Scientist: The target is a cupin domain-containing protein from a Chloroflexota bacterium: MAEKKKSATKLRPVEGQVHEFPVLGEMTGLLQRVRANKSKRTESSLLKTGPFRITVVALDTGGQLQDHAVDGPFTVQCLLGRVALSIGGREHRLTTGDVLVAEAAMPHDISAEEASVLLVTVAAAGP

The starting nanobody, numbered sequentially like the target, is: EVQLVESGGGLVRAGGSLRLSCAASLRTSDFNINAMGWFRQDPGKEREFVAAINIHFSSTSYPDSVKGRFTISKDNARNAVYLQMNNLKPEDTAVYYCAVEEAVDLWDFDYIYWGQGTQVTVSS

Predicted structure:
């Protein structure tokens, strides 16, 4: 049995200061993995330390990110699909290519109307 | 909510090779793996990072001590990673631990789960 532990030790599967990720080329694999998840959601952190954080989120139809909060201004870009995003008392629909920008830390919910891949970038307040 | 099973350790002469395997068995389908990797440890010392791979994008990292000799790879269908260790040296002798990073919190911290370890012994 593996023990769950919040850790100062981090896996950092990148080297150097410049990183390239073939996000569009890997979407099929992400969507295949999300269909295997009961939650209908999977995430991959591209960069999770330093001045900004970048995460790719895959959602199958009906998948959700609820009570999601970030610690700074952020963007959500729909790379593929269609999602409904509730923030600041309003609903926004994002389809392929659309970008939502929030200039402050704001709680939000995201719900996928079809299989979707999102790119989420946060301007972090710091470590 | 994850069980890690390492295998492939053993005794080998200096200059030889070993391939370690680690399979992650998920107790629930809600477990999101972000990265997997390997650490190693001598008795009485802290664990030393050996290799990491992003499960989705296959980017990797290694410390200088093993770069060019060790290669990490993945099999997403099995939630497994492998460590090919070539040109082994006596200083590579250690218990090797599989590590899995769960993506629970997109922004702050991920949790690390550890296997029970597999012994690698490199004789002169």
């Amino acid at each position: 049995m593996a023990e769950k532990k919040k850790s100062a030790t981090k896996l950092r599967p990148v080297e150097g200061q410049v990183h390239e990720f073939p996000v569009l080329g890997e979407m099929t694999g992400l969507l295949q993995r999300v269909r295997a998840n009961k939650s209908k959601r999977t995430e991959s952190s591209l960069l999770k330390t330093g001045p900004f954080r970048i995460t790719v989120v895959a959602l199958d139809t009906g998948g959700q990110l609820q009570d999601h909060a970030v610690d700074g201004p952020f963007t959500v870009q729909c790379l593929l699909g269609r999602v409904a995003l509730s923030i600041g008392g309003r609903e926004h629909r994002l389809t392929t290519g659309d970008v939502l920008v929030a200039e402050a830390a704001m709680p939000h919910d995201i719900s996928a109307e079809e299989a979707s891949v999102l790119l989420v970038t946060v301007a972090a307040a710091g470590p | 909510e994850v069980q890690l099973v390492e295998s492939g350790g053993g005794l080998v002469r200096a200059g030889g090779s070993l391939r370690l395997s680690c399979a992650a068995s998920l107790r629930t389908s809600d477990f999101n793996i972000n990265a997997m990797g390997w650490f190693r440890q001598d008795p009485g010392k802290e664990r030393e990072f050996v290799a990491a791979i992003n499960i989705h994008f296959s980017s990797t990292s290694y410390p200088d001590s093993v770069k060019g000799r060790f290669t990490i790879s993945k099999d997403n269908a099995r939630n497994a990673v492998y460590l090919q260790m070539n040109n082994l040296k006596p200083e590579d002798t250690a218990v090797y631990y599989c590590a899995v990073e769960e993506a629970v919190d997109l922004w702050d911290f991920d949790y690390i789960y550890w296997g029970q370890g597999t012994q690698v012994t490199v004789s002169s």

None of these binders has been made or tested, so all structures and binding effects are predictions.

The first trial is p.Ala52Glu + p.Tyr111Trp. Binder Ala52 in CDR2 touches target Leu11 and Pro13, while Tyr111 in CDR3 lies along target Lys4 to Lys6. What would happen to binding?

Colleague: Probably little change, so neither edit stays. Glu52 forms salt bridges with target Arg12 and Lys48, but Trp111 only grazes the target and binder Asp110 loses its Lys48 bridge. Gains and losses may cancel.

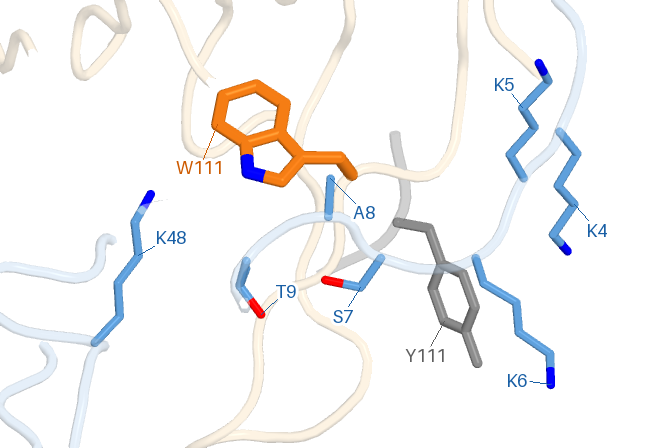
The p.Tyr111Trp edit beside target Lys4 to Thr9, with the old side chain gray, the new one orange and target residues blue. Each close-up shows one of several predicted models, with close polar atoms joined by dashes; the text goes by what most predictions agree on, which may be fewer bonds.

Scientist: Binder Ser59 in CDR2 hydrogen-bonds to the backbone of target Pro13. Which way does p.Ser59Ile shift affinity?

Colleague: Likely downward. Isoleucine rests against target Phe21, but that apparently cannot replace the hydroxyl's hydrogen bond.

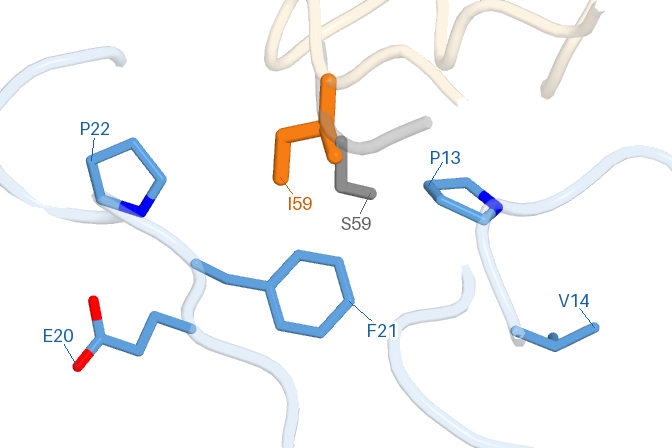
The p.Ser59Ile edit near target Pro13 and Phe21.

Scientist: Binder Ile53 in CDR2 only brushes target Pro13. Does p.Ile53Pro strengthen, weaken or preserve binding?

Colleague: Weakens it greatly, by this estimate, and no reliable pose emerges. So slight a contact cannot explain that; proline may distort the CDR2 backbone.

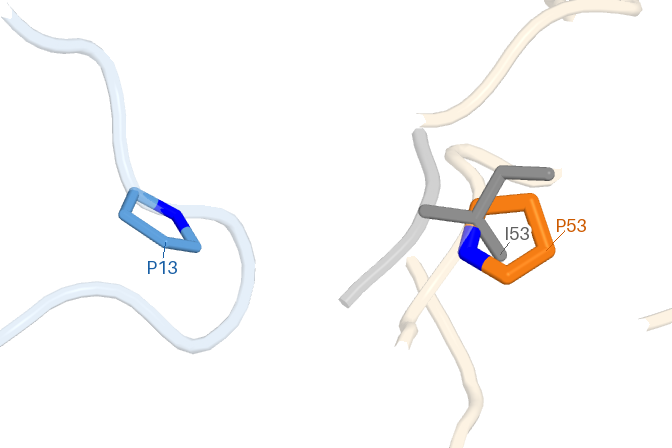
The p.Ile53Pro site beside target Pro13.

Scientist: Binder Asn34 in CDR1 hydrogen-bonds to the backbone of target Ser45. Does p.Asn34His weaken or strengthen the association?

Colleague: Neither, as predicted, so Asn34 stays. Histidine sits against target Ser44 and Ser45, perhaps making up for the lost bond.

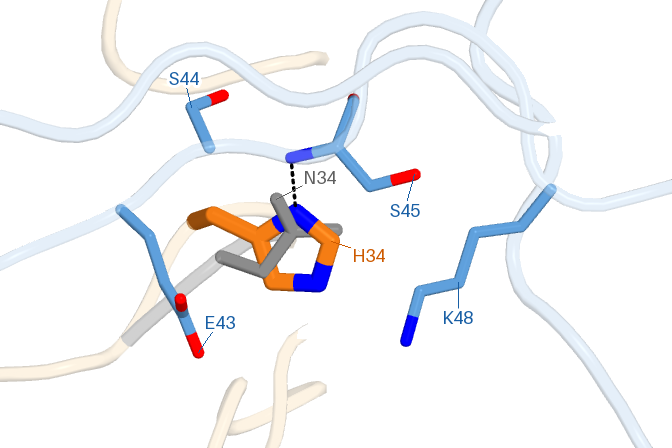
The p.Asn34His edit near target Ser44 and Ser45.

Scientist: Suppose p.Ile53Leu + p.Asp108Ile is introduced. Binder Ile53 is peripheral, while Asp108 in CDR3 forms a salt bridge with target Arg53, close to the like-charged Asp71. What happens?

Colleague: Binding would probably weaken. Leu53 skims target Arg12 and Ile108 finds no lasting partner. The lost bridge may be responsible, though neither edit is tried alone.

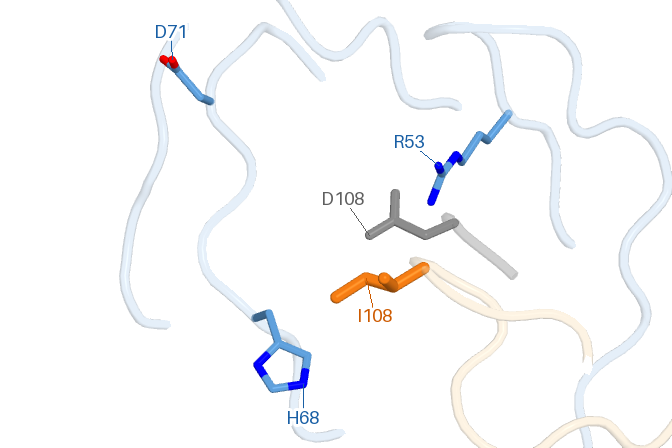
The p.Asp108Ile edit near target Arg53 and Asp71.

Scientist: Binder Asn32 in CDR1 hydrogen-bonds to target Thr42 and Glu43. Where does p.Asn32Ser take affinity?

Colleague: It likely drops. Serine hardly reaches Thr42 and seems too short to keep those bonds.

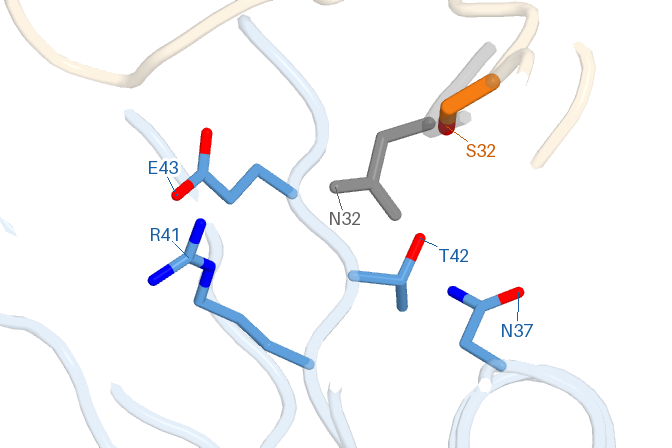
The p.Asn32Ser edit near target Thr42 and Glu43.

Scientist: What is your estimate for p.Ser29Phe + p.Phe109Tyr? Ser29 in CDR1 bonds to the backbone of target Lys38, and Phe109 in CDR3 touches target Lys6.

Colleague: Binding is preserved, by this estimate, and neither edit is kept. Phe29 has no stable contact and Tyr109 still meets Lys6, suggesting the Ser29 bond matters little.

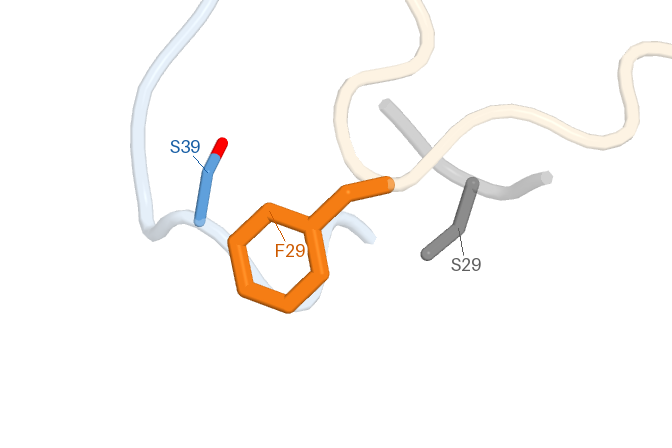
The p.Ser29Phe edit near target Ser39, with the old binder overlaid on the new pose.

Scientist: Binder Ile112 in CDR3 shares a backbone hydrogen bond with target Lys5 and touches Ser7. Does p.Ile112Val weaken or strengthen the association?

Colleague: Neither, in the prediction. Valine keeps both contacts, so the extra carbon looks dispensable. The starting design remains the running best.

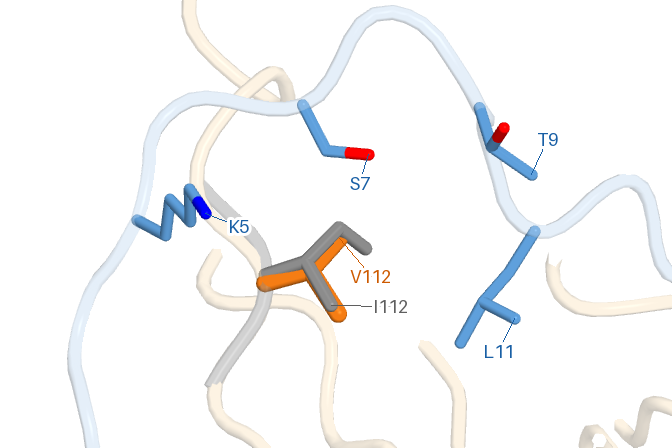
The p.Ile112Val edit near target Lys5 and Ser7.

Scientist: Binder Asp30 in CDR1 bonds to the backbone of target Ser39. Phe57 in CDR2 nestles among target residues including Phe21, Pro22, Val23, Leu46 and Val56. What would p.Asp30Ser + p.Phe57Ser do?

Colleague: Predicted binding weakens sharply, with no dependable pose. Taking the ring out of that hydrophobic patch is a plausible cause, but losing Asp30 may contribute.

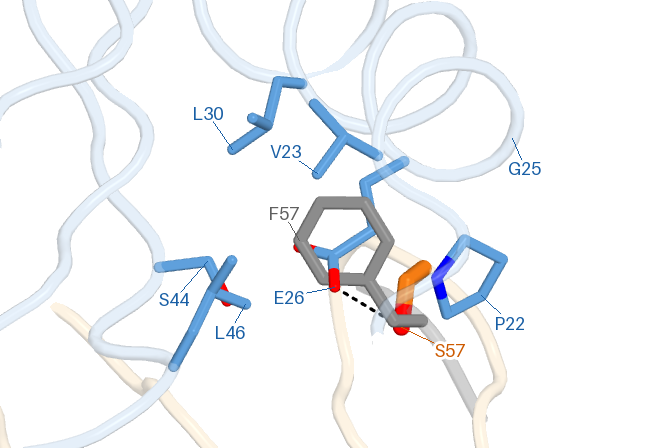
The p.Phe57Ser site among target Pro22, Val23 and Leu46.

Scientist: Back to binder Ala52, against target Leu11 and Pro13. Which way does p.Ala52Asp shift affinity?

Colleague: Likely upward, and this becomes the running best. Asp52 forms a salt bridge with target Arg12 and the pose shifts. Binder Asp30 gains contacts with target Asn37 and Ser39, and binder Phe31 meets target Arg33. Glutamate also reached Arg12 without a net gain, so the shorter side chain may fit better, or p.Tyr111Trp may have masked a benefit.

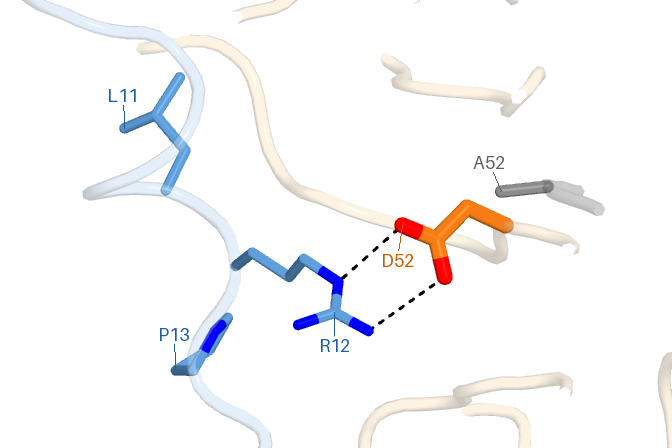
The p.Ala52Asp edit near target Leu11, Arg12 and Pro13.

Scientist: In this pose, binder Asp30 engages target Asn37 to Ser39, and Asp110 in CDR3 hydrogen-bonds along target Ser7 to Thr9. What is your estimate for p.Asp30Thr + p.Asp110Leu?

Colleague: Weaker binding, by this estimate. Both replacements merely graze their loops. Two hydrogen-bond networks disappear together, probably explaining the decline, though their shares are unknown.

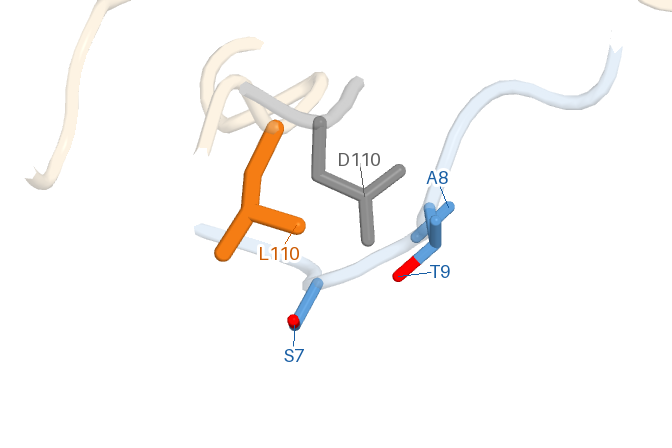
The p.Asp110Leu edit near target Ser7, Ala8 and Thr9.

Scientist: Binder Asn34 now bonds to target Ser44 and the Ser45 backbone. Does p.Asn34Ala weaken or strengthen the association?

Colleague: It is predicted to weaken it greatly. Alanine just brushes target Glu43, the pose moves, and binder Asp30 loses contacts. Since histidine was tolerated in the earlier pose, this position may need a polar side chain long enough to reach the serines.

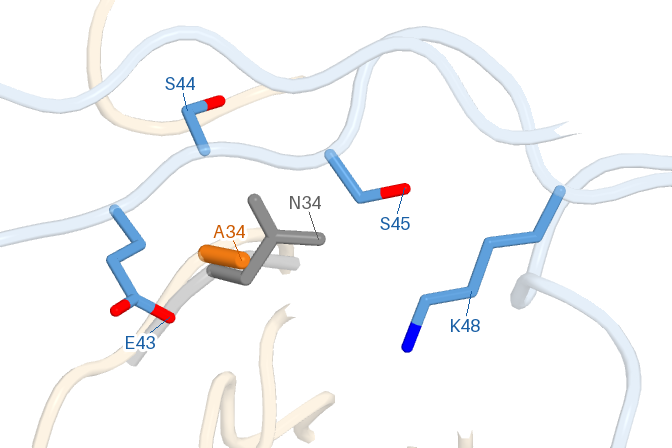
The p.Asn34Ala edit near target Glu43, Ser44 and Ser45.

Scientist: Suppose p.Phe31Tyr + p.Phe109Ile is introduced. Phe31 in CDR1 touches target Arg33 and bonds through its backbone to Asn37. Binder Phe109 now covers target Glu43, Ser45 and Thr55. What happens?

Colleague: Binding would probably weaken. Tyr31 scarcely meets target Asn37, and Ile109 only skims target Lys48. Lost packing at either site could explain it.

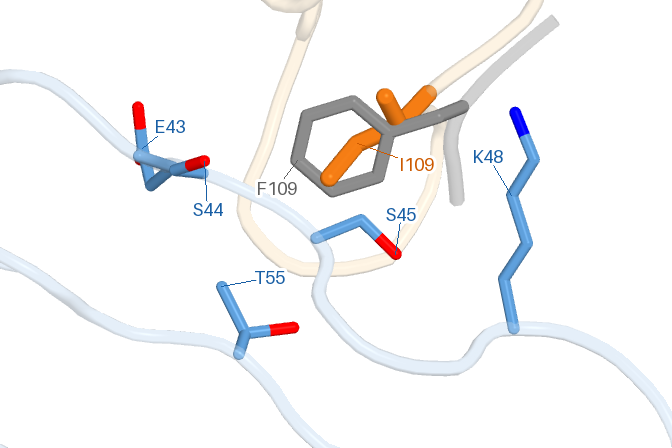
The p.Phe109Ile edit near target Glu43, Ser45, Lys48 and Thr55.

Scientist: Binder Phe109 also bonds through its backbone to target Thr9. Which way does p.Phe109Leu alone move affinity?

Colleague: Likely downward. Leucine lies against target Lys6 to Ala8 in a shifted pose, and binder Asp30 and Phe31 lose contacts. In this background, the ring may help hold the pose.

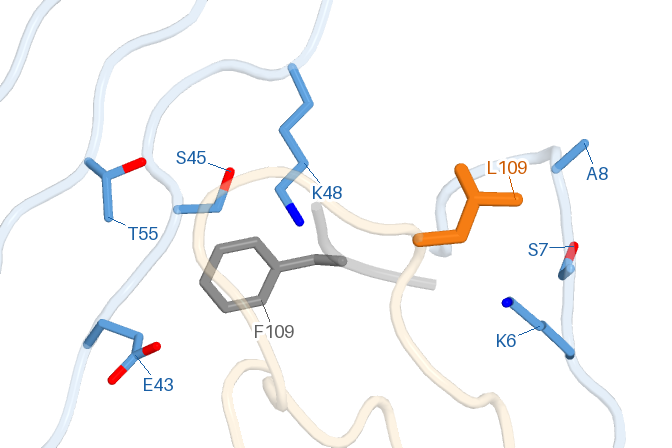
The p.Phe109Leu edit with target Lys6 to Ala8, Glu43 and Ser45.

Scientist: Binder Trp107 in CDR3 sits among target Thr55, Val57, Leu65, Val70 and Val120, and hydrogen-bonds to Asp67. Does p.Trp107Tyr strengthen, weaken or preserve binding?

Colleague: Strengthens it, by this estimate, so it joins Asp52 in the running best. Tyrosine keeps that largely hydrophobic pocket, adds target Val122 and bonds to target His108 instead of Asp67. Its smaller ring and hydroxyl seem to fit better. Binder Asp108 also gains a salt bridge with target Lys48.

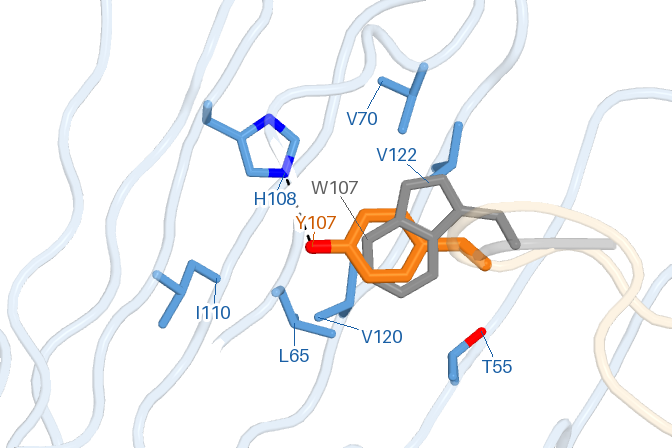
The p.Trp107Tyr edit among target Leu65, Val70, His108 and Val122.

Scientist: Binder Ser61 in CDR2 hydrogen-bonds to target Arg12, and Tyr107 fills that pocket. Does p.Ser61Asn + p.Tyr107Met weaken or strengthen the association?

Colleague: Weakens it, in the prediction. Asn61 touches Arg12 and bonds to target His19. Met107 contacts target Thr55, His68 and Val120 but lacks the His108 bond. Poorer pocket filling may be the cause, though Asn61 could share the blame.

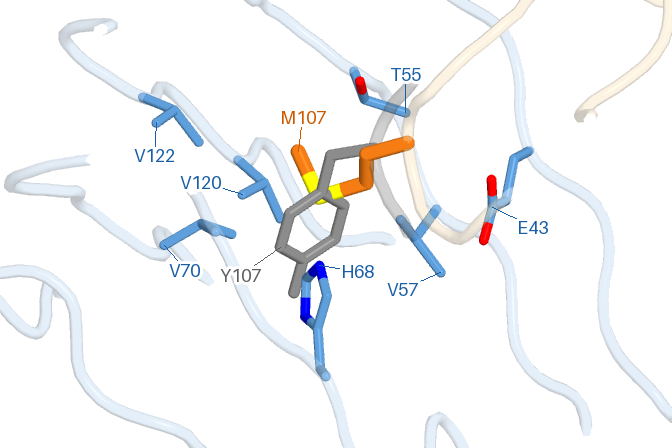
The p.Tyr107Met edit near target Thr55, His68 and Val120.

Scientist: Binder Asp30 still holds target Asn37 to Ser39, and binder Phe31 leans on target Arg33. What would p.Asp30Ile + p.Phe31Leu do?

Colleague: Predicted binding falls steeply. Ile30 makes no persistent contact, while Leu31 touches target Asn37 and bonds through its backbone to Thr42. Losing the aspartate's hydrogen bonds, the ring against arginine, or both probably accounts for it.

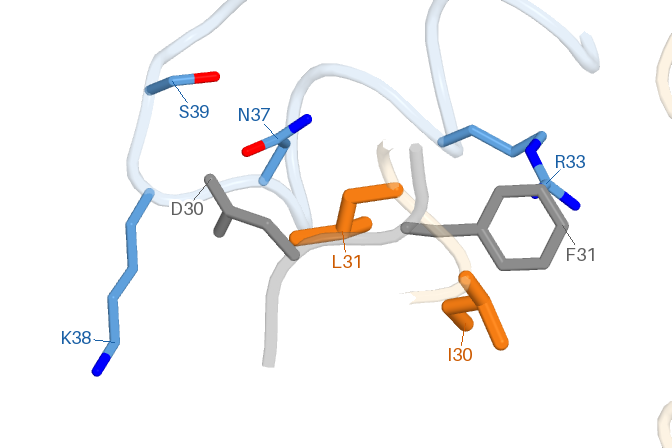
The p.Asp30Ile + p.Phe31Leu edits near target Arg33 and Asn37 to Ser39.

Scientist: Binder Ser59 now bonds to target His19 and touches Phe21, while binder Phe109 covers target Glu43 to Ser45 and Thr55. Which way does p.Ser59Thr + p.Phe109Leu shift affinity?

Colleague: Likely upward, and both edits are kept. Thr59 rests against target His19 and Phe21 and bonds to the Glu20 backbone; unlike isoleucine, it adds bulk while keeping a hydroxyl. Leu109 stays on Glu43 and Ser45, retaining a backbone bond to target Lys48. Leucine was unfavorable before Tyr107 arrived, so either its surroundings now suit it or Thr59 outweighs its cost.

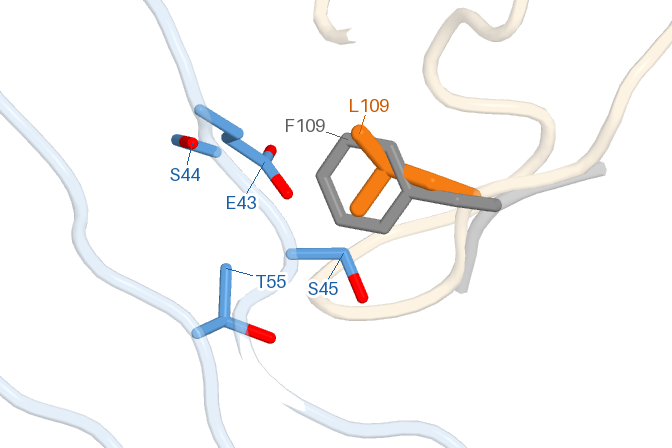
The p.Phe109Leu edit near target Glu43 to Ser45 and Thr55.

Scientist: Which design is best overall?

Colleague: The one carrying p.Ala52Asp + p.Ser59Thr + p.Trp107Tyr + p.Phe109Leu, predicted to bind far better than the start, with a confidently modelled interface: EVQLVESGGGLVRAGGSLRLSCAASLRTSDFNINAMGWFRQDPGKEREFVADINIHFSTTSYPDSVKGRFTISKDNARNAVYLQMNNLKPEDTAVYYCAVEEAVDLYDLDYIYWGQGTQVTVSS

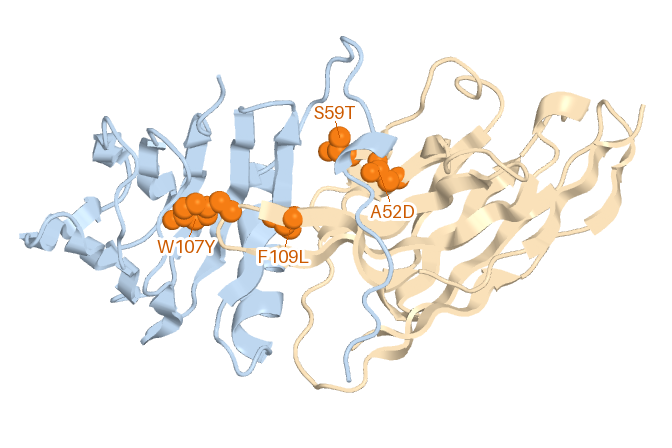
The final complex, with the target pale blue, the binder pale orange and side chains that differ from the start as orange spheres.

Scientist: What does this target want from a binder?

Colleague: The predictions favor two aromatic anchors on the binder: Phe57 on the hydrophobic patch around target Phe21, and Tyr107 in the pocket containing target His108. Around them, they favor polar side chains of the right reach: Asp52 for target Arg12, Asn34 for target Ser44 and Ser45, Asp30 for the target's Asn37 to Ser39 loop, Asp108 for target Lys48, and Asp110 for target Ser7 to Thr9. Binder position 59 appears to prefer a small hydroxyl-bearing residue, 31 phenylalanine, and 109 phenylalanine or leucine, depending on context.

They disfavor proline at binder position 53, shortening the CDR1 asparagines, removing the anchor rings, and trading hydrogen-bonding groups for purely hydrophobic ones. The case for binder positions 30, 31, 57, 108 and 110 is less certain, because it rests on contacts and paired edits.